Student: The target is an endosialidase from Eubacteriales: MAEQLIRANADGSISFGDYTLPEKSKLEDFPHAGDLYKVKTFGEITKLEKNGGFLYESVPGTSVENFVEKSDSTEFVVKGDKDAQITIGVAEDTEYDVYLDDEKTGTVASGLSGKLSLSVALSDKGSVNVRIVKK

The starting design is a 71-residue minibinder: EILRRRTFIFPDYGVTVRAEWARKAVKLTFRFPSGDVVDVLYPLSLRERAREKALELIKAHEIMMRDERED

Folding the sequences together gives this model.
Amino acid sequence: MAEQLIRANADGSISFGDYTLPEKSKLEDFPHAGDLYKVKTFGEITKLEKNGGFLYESVPGTSVENFVEKSDSTEFVVKGDKDAQITIGVAEDTEYDVYLDDEKTGTVASGLSGKLSLSVALSDKGSVNVRIVKK
Amino acid sequence: EILRRRTFIFPDYGVTVRAEWARKAVKLTFRFPSGDVVDVLYPLSLRERAREKALELIKAHEIMMRDERED
């Protein structure tokens, strides 16, 4: 993780981001599964784009493990040392059930922006499993 | 189902935040001076700190907007 800003995992997911970096680092045109990814990451922000489109953003920076988009869900583990505001790219005008560490916390709609926003308490436990499921 | 609603005003930022508490979460709806509207889902455990979390998100939003301009 520390030596790579983004990597493909054996299970077909990707991992990206390094919140411990003191300065912004980025990597563009990372190929995976027919798509091109761009990551930008350090202590203040982690951002992932897919084919030039928004996919993930956190403030402050985070590290993300095993990020996978499925037909009706997006799943990942997010890590950091501070509470984080996370925004995820999803289908427009769609309702999702949100699970944090396997507990359903609520239902949220993406609206016309195609983005979902949530807060995770990383200062407490350092790592949270996130799963958002299309209703 | 909304169990409680409250509005917070942050005049120094020009932001208004609508808080809506449900059974397992609070939803904060931010209206920024740009016209942007952002909904954020917070766990219910943060209900007593909703104003504090709203301010944190306002500051995070400024960072996100700065980063977009740099791209």

How does it sit?

Tutor: These structures and binding effects are a prediction model's presumably reasonable guesses, not measurements. A binder strand pairs with the target through backbone hydrogen bonds from its Leu41 to target Ser117 and Ser119. The binder's helix covers target Val59 and Gln85, and its acidic end forms salt bridges with target Lys24, Lys40 and Lys47.

Student: Does changing the binder's proline 43 to tyrosine and aspartate 67 to isoleucine cost us any binding?

Tutor: Yes, predicted binding drops, and the candidate cannot be placed reliably. Isoleucine cannot keep Asp67's salt bridges to target Lys24 and Lys40, though either change could be responsible.

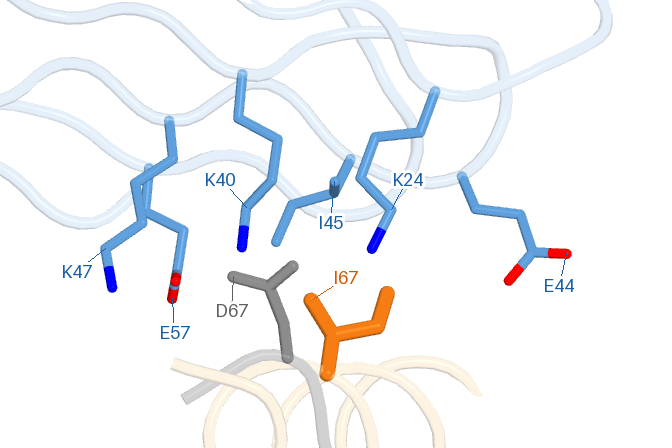
Aspartate 67 to isoleucine, old side chain gray and new orange, with target residues including Lys24, Lys40 and Ile45 in blue. Dashes in these pictures mark polar contacts in a single prediction; only those that persist from model to model count as bonds in the text.

Student: Is a candidate with lysine 24 to glutamate, proline 43 to leucine and isoleucine 63 to phenylalanine the better binder?

Tutor: No, predicted worse. Binder Lys24 originally touches target Thr105, and Ile63 target Val59. The new placement is uncertain, so no single change can be blamed.

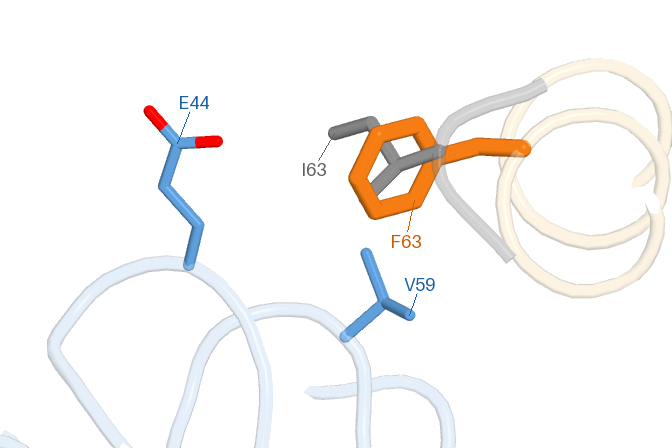
Isoleucine 63 to phenylalanine, beside target Glu44 and Val59.

Student: Is binding better after serine 45 to tyrosine, or not?

Tutor: Not better; predicted about unchanged. Neither side chain in this binder loop holds a target contact, and we keep the starting design.

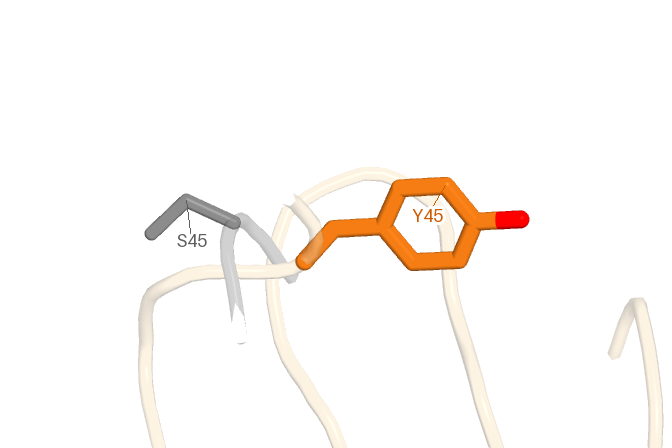
Serine 45 to tyrosine, with no target residue close enough to draw.

Student: Assess whether lysine 27 to tyrosine damages binding.

Tutor: It doesn't; predicted binding improves. Lysine makes no lasting contact from this strand, whereas tyrosine lies against target Thr107 and hydrogen-bonds to its backbone, plausibly adding an anchor. This becomes the best design so far.

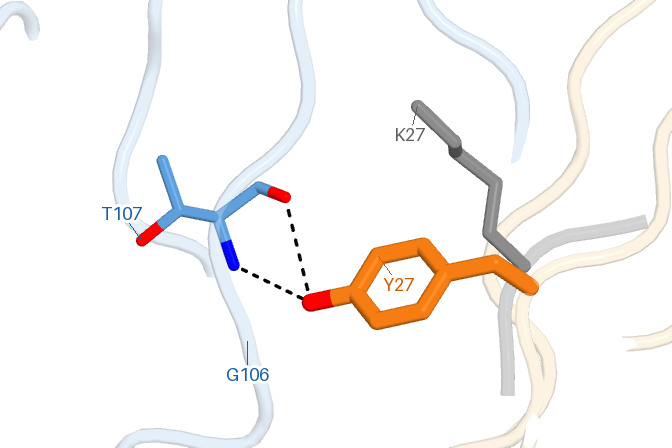
Lysine 27 to tyrosine, beside target Gly106 and Thr107.

Student: Does alanine 60 to histidine cost us anything?

Tutor: No cost; modelled binding holds. This helix position keeps touching target Val59 and adds a hydrogen bond to its backbone, without evident benefit. Alanine stays.

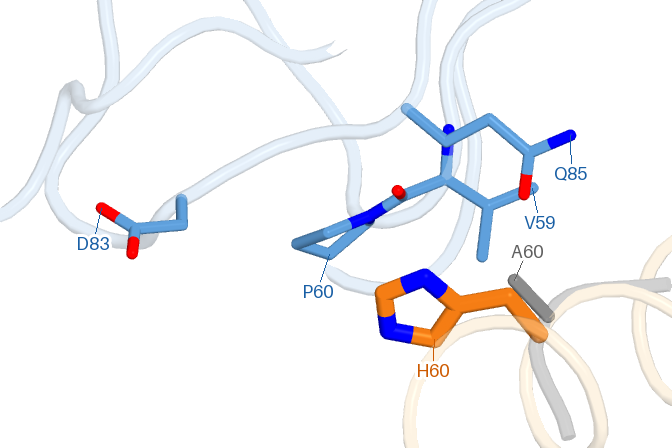
Alanine 60 to histidine, near target Val59 and Gln85.

Student: Does leucine 41 to isoleucine, with tyrosine 42 to phenylalanine, make a better binder?

Tutor: Yes, predicted better, and both carry forward. The strand pairing persists, while Ile41 adds contact with target Gly106 and Phe42 with target Gln85. Binder Leu46 also reaches target Ala121, and binder Arg49 bridges to target Asp83. A snugger hydrophobic fit may explain it, but neither change earns credit alone.

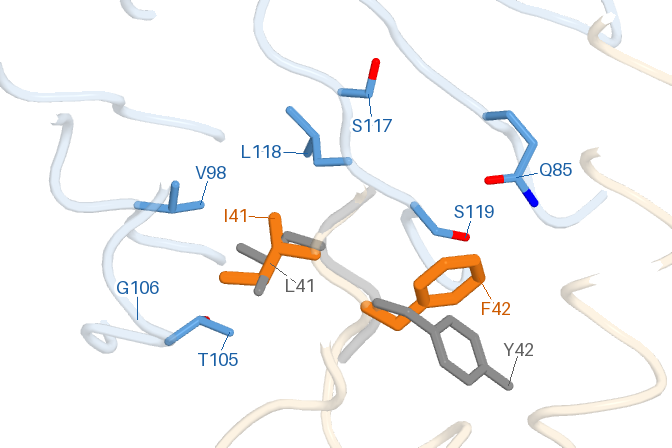
Leucine 41 to isoleucine and tyrosine 42 to phenylalanine, near target Gln85, Gly106, Ser117 and Ser119.

Student: On this design, is binding better after serine 45 to tyrosine?

Tutor: No, it's predicted far worse. Tyrosine reaches target Ala121, but binder Lys24, Phe42 and Pro43 lose contact with target Thr105, Gln85 and Ser119, respectively. Accommodating the ring here may unsettle its neighbours. Serine stays.

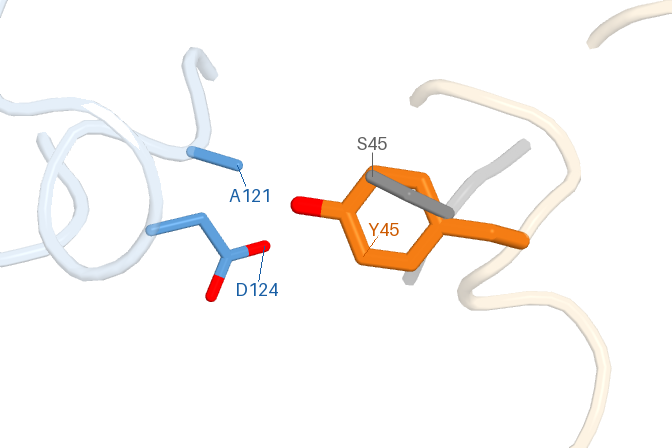
Serine 45 to tyrosine, beside target Ala121 and Asp124.

Student: Assess whether leucine 57 to alanine damages binding.

Tutor: It doesn't; computed binding improves, so alanine is kept. Both side chains touch target Gln85 from the helix, and the recently gained contacts of binder Leu46 and Arg49 disappear. The contacts don't explain this gain.

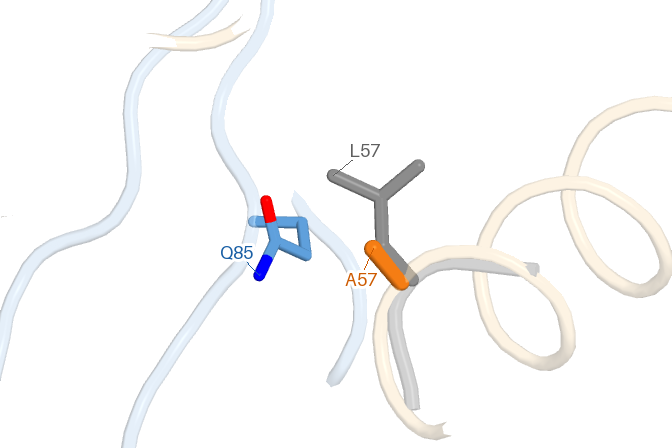
Leucine 57 to alanine, beside target Gln85.

Student: Do threonine 16 to arginine and glutamate 68 to arginine cost us anything?

Tutor: No, predicted binding holds, though neither is kept. Binder position 16 makes no stable contact either way. Arg68 gains a salt bridge to target Glu57 but approaches the target's positive Lys47 and Lys115, while binder Glu70 loses its bridge to target Lys24.

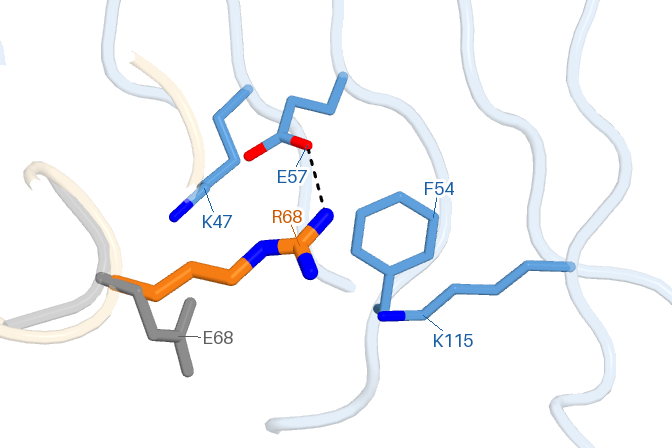
Glutamate 68 to arginine, near target Lys47, Glu57 and Lys115.

Student: Is the arginine 49 to glutamate candidate the better binder?

Tutor: No, predicted worse. Neither residue consistently reaches the target from this helix position. Binder Pro43 loses contact with target Ser119, but the link to the charge reversal is unclear.

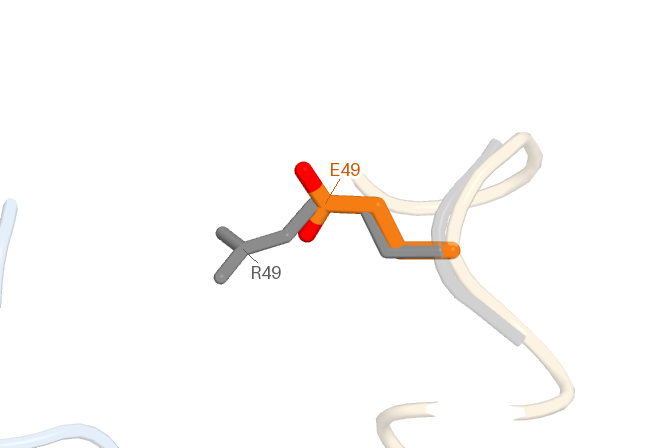
Arginine 49 to glutamate, with no target residue close enough to draw.

Student: Is binding better after glutamate 68 to arginine alone, or not?

Tutor: Not better; expected to be similar. Glutamate only grazes target Lys47. Arginine's attraction to target Glu57 may be offset by repulsion from target Lys47 and Lys115.

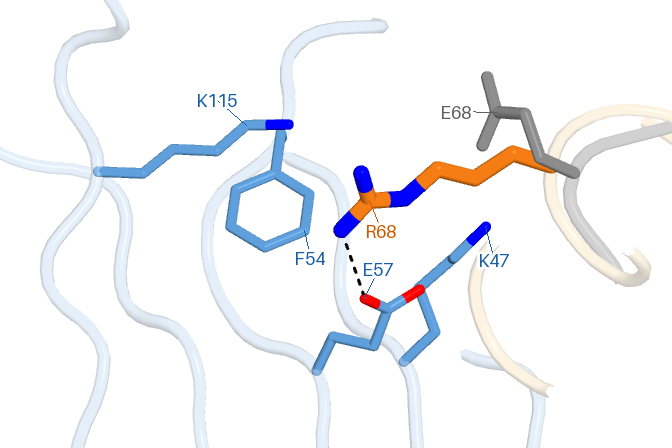
Glutamate 68 to arginine, with target Lys47, Phe54, Glu57 and Lys115.

Student: Assess whether methionine 65 to glutamate damages binding.

Tutor: It doesn't; predicted binding is stable. Neither side chain engages the target from this part of the helix. Methionine stays.

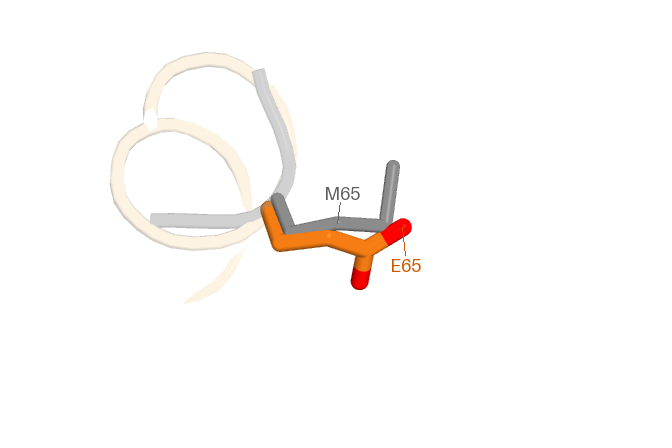
Methionine 65 to glutamate, with no target residue close enough to draw.

Student: Do leucine 28 to lysine, serine 45 to isoleucine and alanine 57 to tryptophan cost us anything?

Tutor: No, together they gain predicted binding and give the best design so far. Trp57 keeps target Gln85 and spreads its broad ring to target Ser117 and Leu118. Binder Ile45 rests against target Asp124, binder Leu46 regains target Ala121, and position 28 remains unengaged. The added packing probably helps, though the contributions cannot be separated.

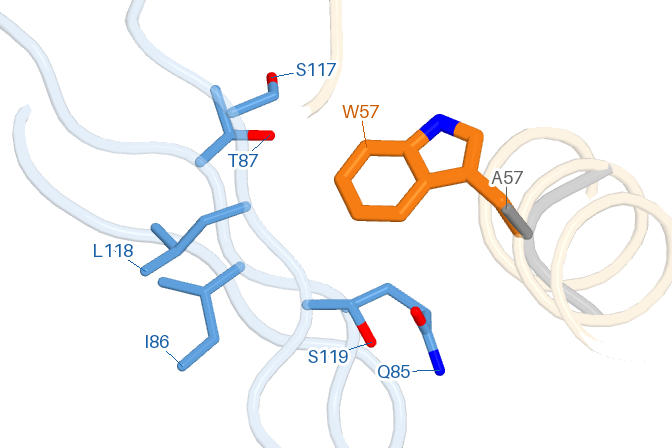
Alanine 57 to tryptophan, near target Gln85, Ser117 and Leu118.

Student: Is the candidate changing binder isoleucine 45 to phenylalanine better?

Tutor: No, predicted comparable, so isoleucine stays. The ring trades target Asp124 for Ala121, while binder Pro43, Leu46 and Trp57 lose contact with target Leu100, Ala121 and Leu118, respectively.

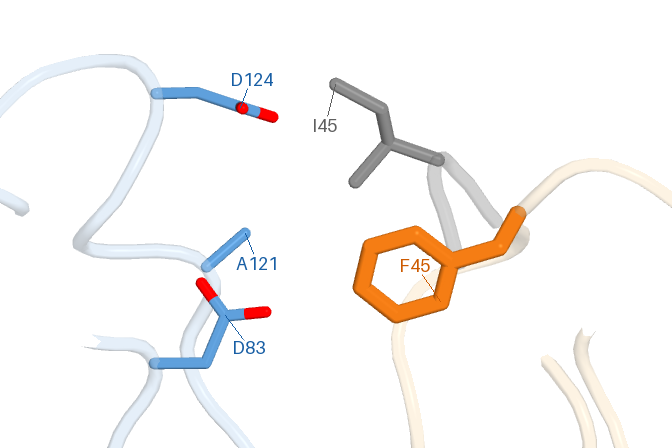
Isoleucine 45 to phenylalanine, near target Asp83, Ala121 and Asp124.

Student: Is binding better after isoleucine 45 to tyrosine, or not?

Tutor: Better, yes, in the prediction, and tyrosine carries forward. It gives up the same contacts as phenylalanine, but touches target Asp83 as well as Ala121 and hydrogen-bonds to target Ser119. Its hydroxyl may make the difference. Since tyrosine brings no gain in the earlier designs, its value seems to depend on the surrounding binder.

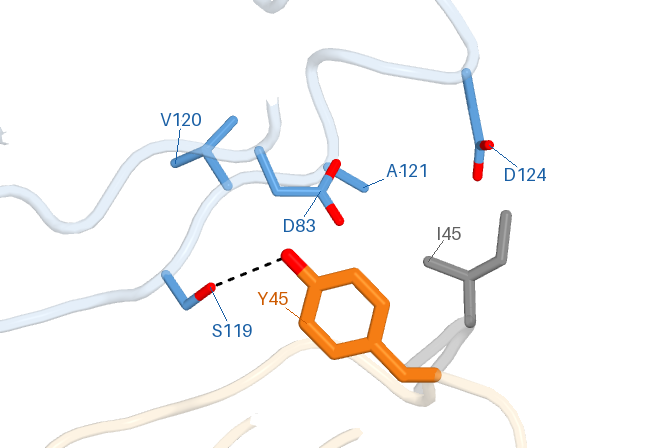
Isoleucine 45 to tyrosine, near target Asp83, Ser119 and Ala121.

Student: Assess whether alanine 60 to leucine damages binding.

Tutor: It does; predicted binding suffers badly. Leucine still touches target Val59 and Gln85, but binder Tyr45 loses target Asp83 and Ser119, and Trp57 loses target Ser117. Leucine's branched shape may shift the helix. Size alone is a doubtful explanation, since flat histidine is tolerated in an earlier design.

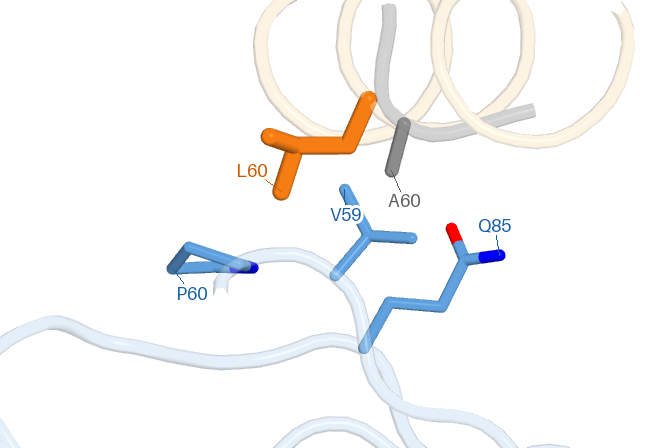
Alanine 60 to leucine, beside target Val59, Pro60 and Gln85.

Student: Does isoleucine 63 to valine cost us anything?

Tutor: Yes, a great deal of predicted binding. The shorter side chain keeps target Val59 but no longer reaches target Glu44. Binder Arg66 loses its salt bridge to that glutamate, and Tyr45 leaves target Asp83. Isoleucine's extra carbon may help seat the helix.

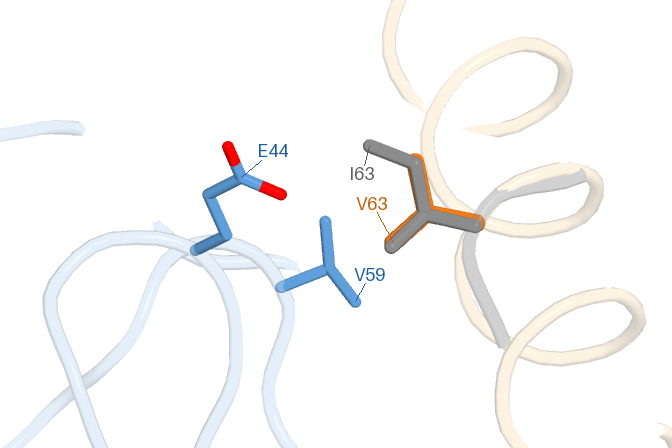
Isoleucine 63 to valine, beside target Glu44 and Val59.

Student: Is the phenylalanine 42 to leucine candidate the better binder?

Tutor: No, predicted much worse. Leucine still meets target Ser119, but binder Tyr45 loses its hydrogen bond there and its contact with target Asp83. The aromatic ring may brace this region in a way leucine cannot.

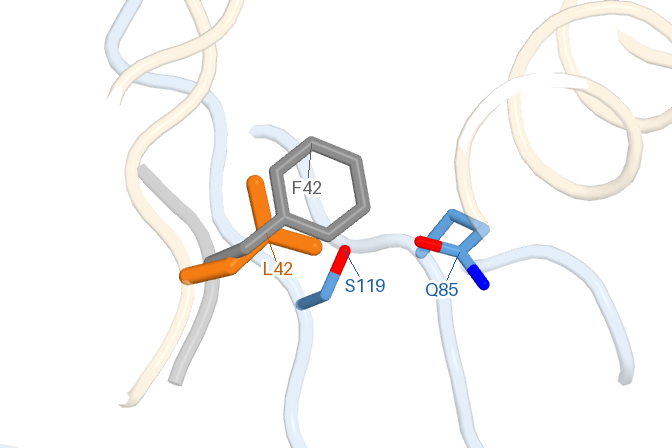
Phenylalanine 42 to leucine, beside target Gln85 and Ser119.

Student: Is binding better after tyrosine 45 to histidine, or not?

Tutor: Not better; predicted about the same, so tyrosine stays. Histidine holds none of tyrosine's contacts with target Asp83, Ser119 and Ala121. Those contacts alone therefore cannot explain the earlier gains and losses.

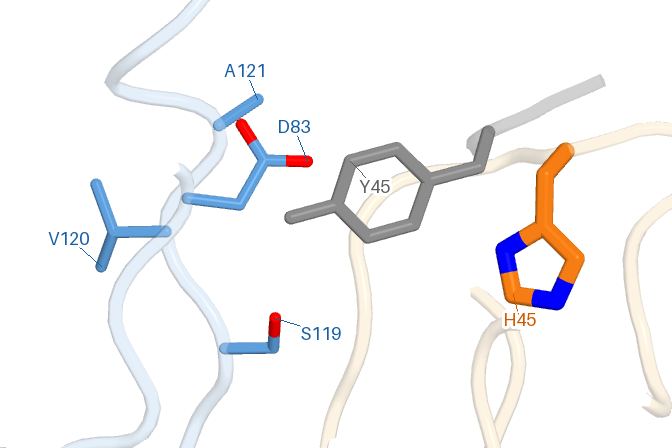
Tyrosine 45 to histidine, near target Asp83, Ser119 and Ala121.

Student: Which design is best overall?

Tutor: The one combining Tyr27, Lys28, Ile41, Phe42, Tyr45 and Trp57. It has a confidently modelled interface and is predicted to bind far better than the start: EILRRRTFIFPDYGVTVRAEWARKAVYKTFRFPSGDVVDVIFPLYLRERAREKALEWIKAHEIMMRDERED

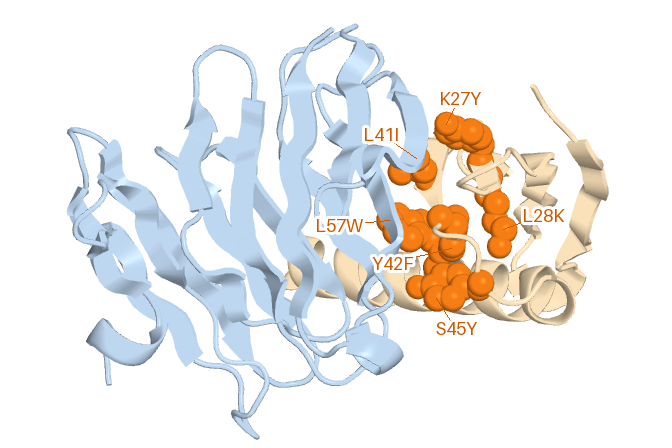
The final complex, target pale blue and binder pale orange, with side chains that differ from the start as orange spheres.

Student: What does this target want from a binder?

Tutor: The predictions favor a strand paired with target Ser117 and Ser119, carrying a branched hydrophobic residue at binder position 41 and an aromatic ring at 42, with binder Tyr27 reaching the backbone of target Thr107. At binder position 45, tyrosine or histidine suits the final setting.

Along the helix, they favor alanine at 60 and isoleucine at 63 over target Val59. At 57, beside target Gln85, alanine beats leucine, and tryptophan does well as part of a combined change. Binder Asp67, Glu70 and Asp71 remain acidic opposite the target's lysines, while binder Lys53 and Arg66 pair with target Asp83 and Glu44.

They disfavor leucine at binder positions 42 or 60, valine at 63 and glutamate at 49. Replacing binder Pro43 or Asp67 also looks risky, although that evidence comes only from combined changes.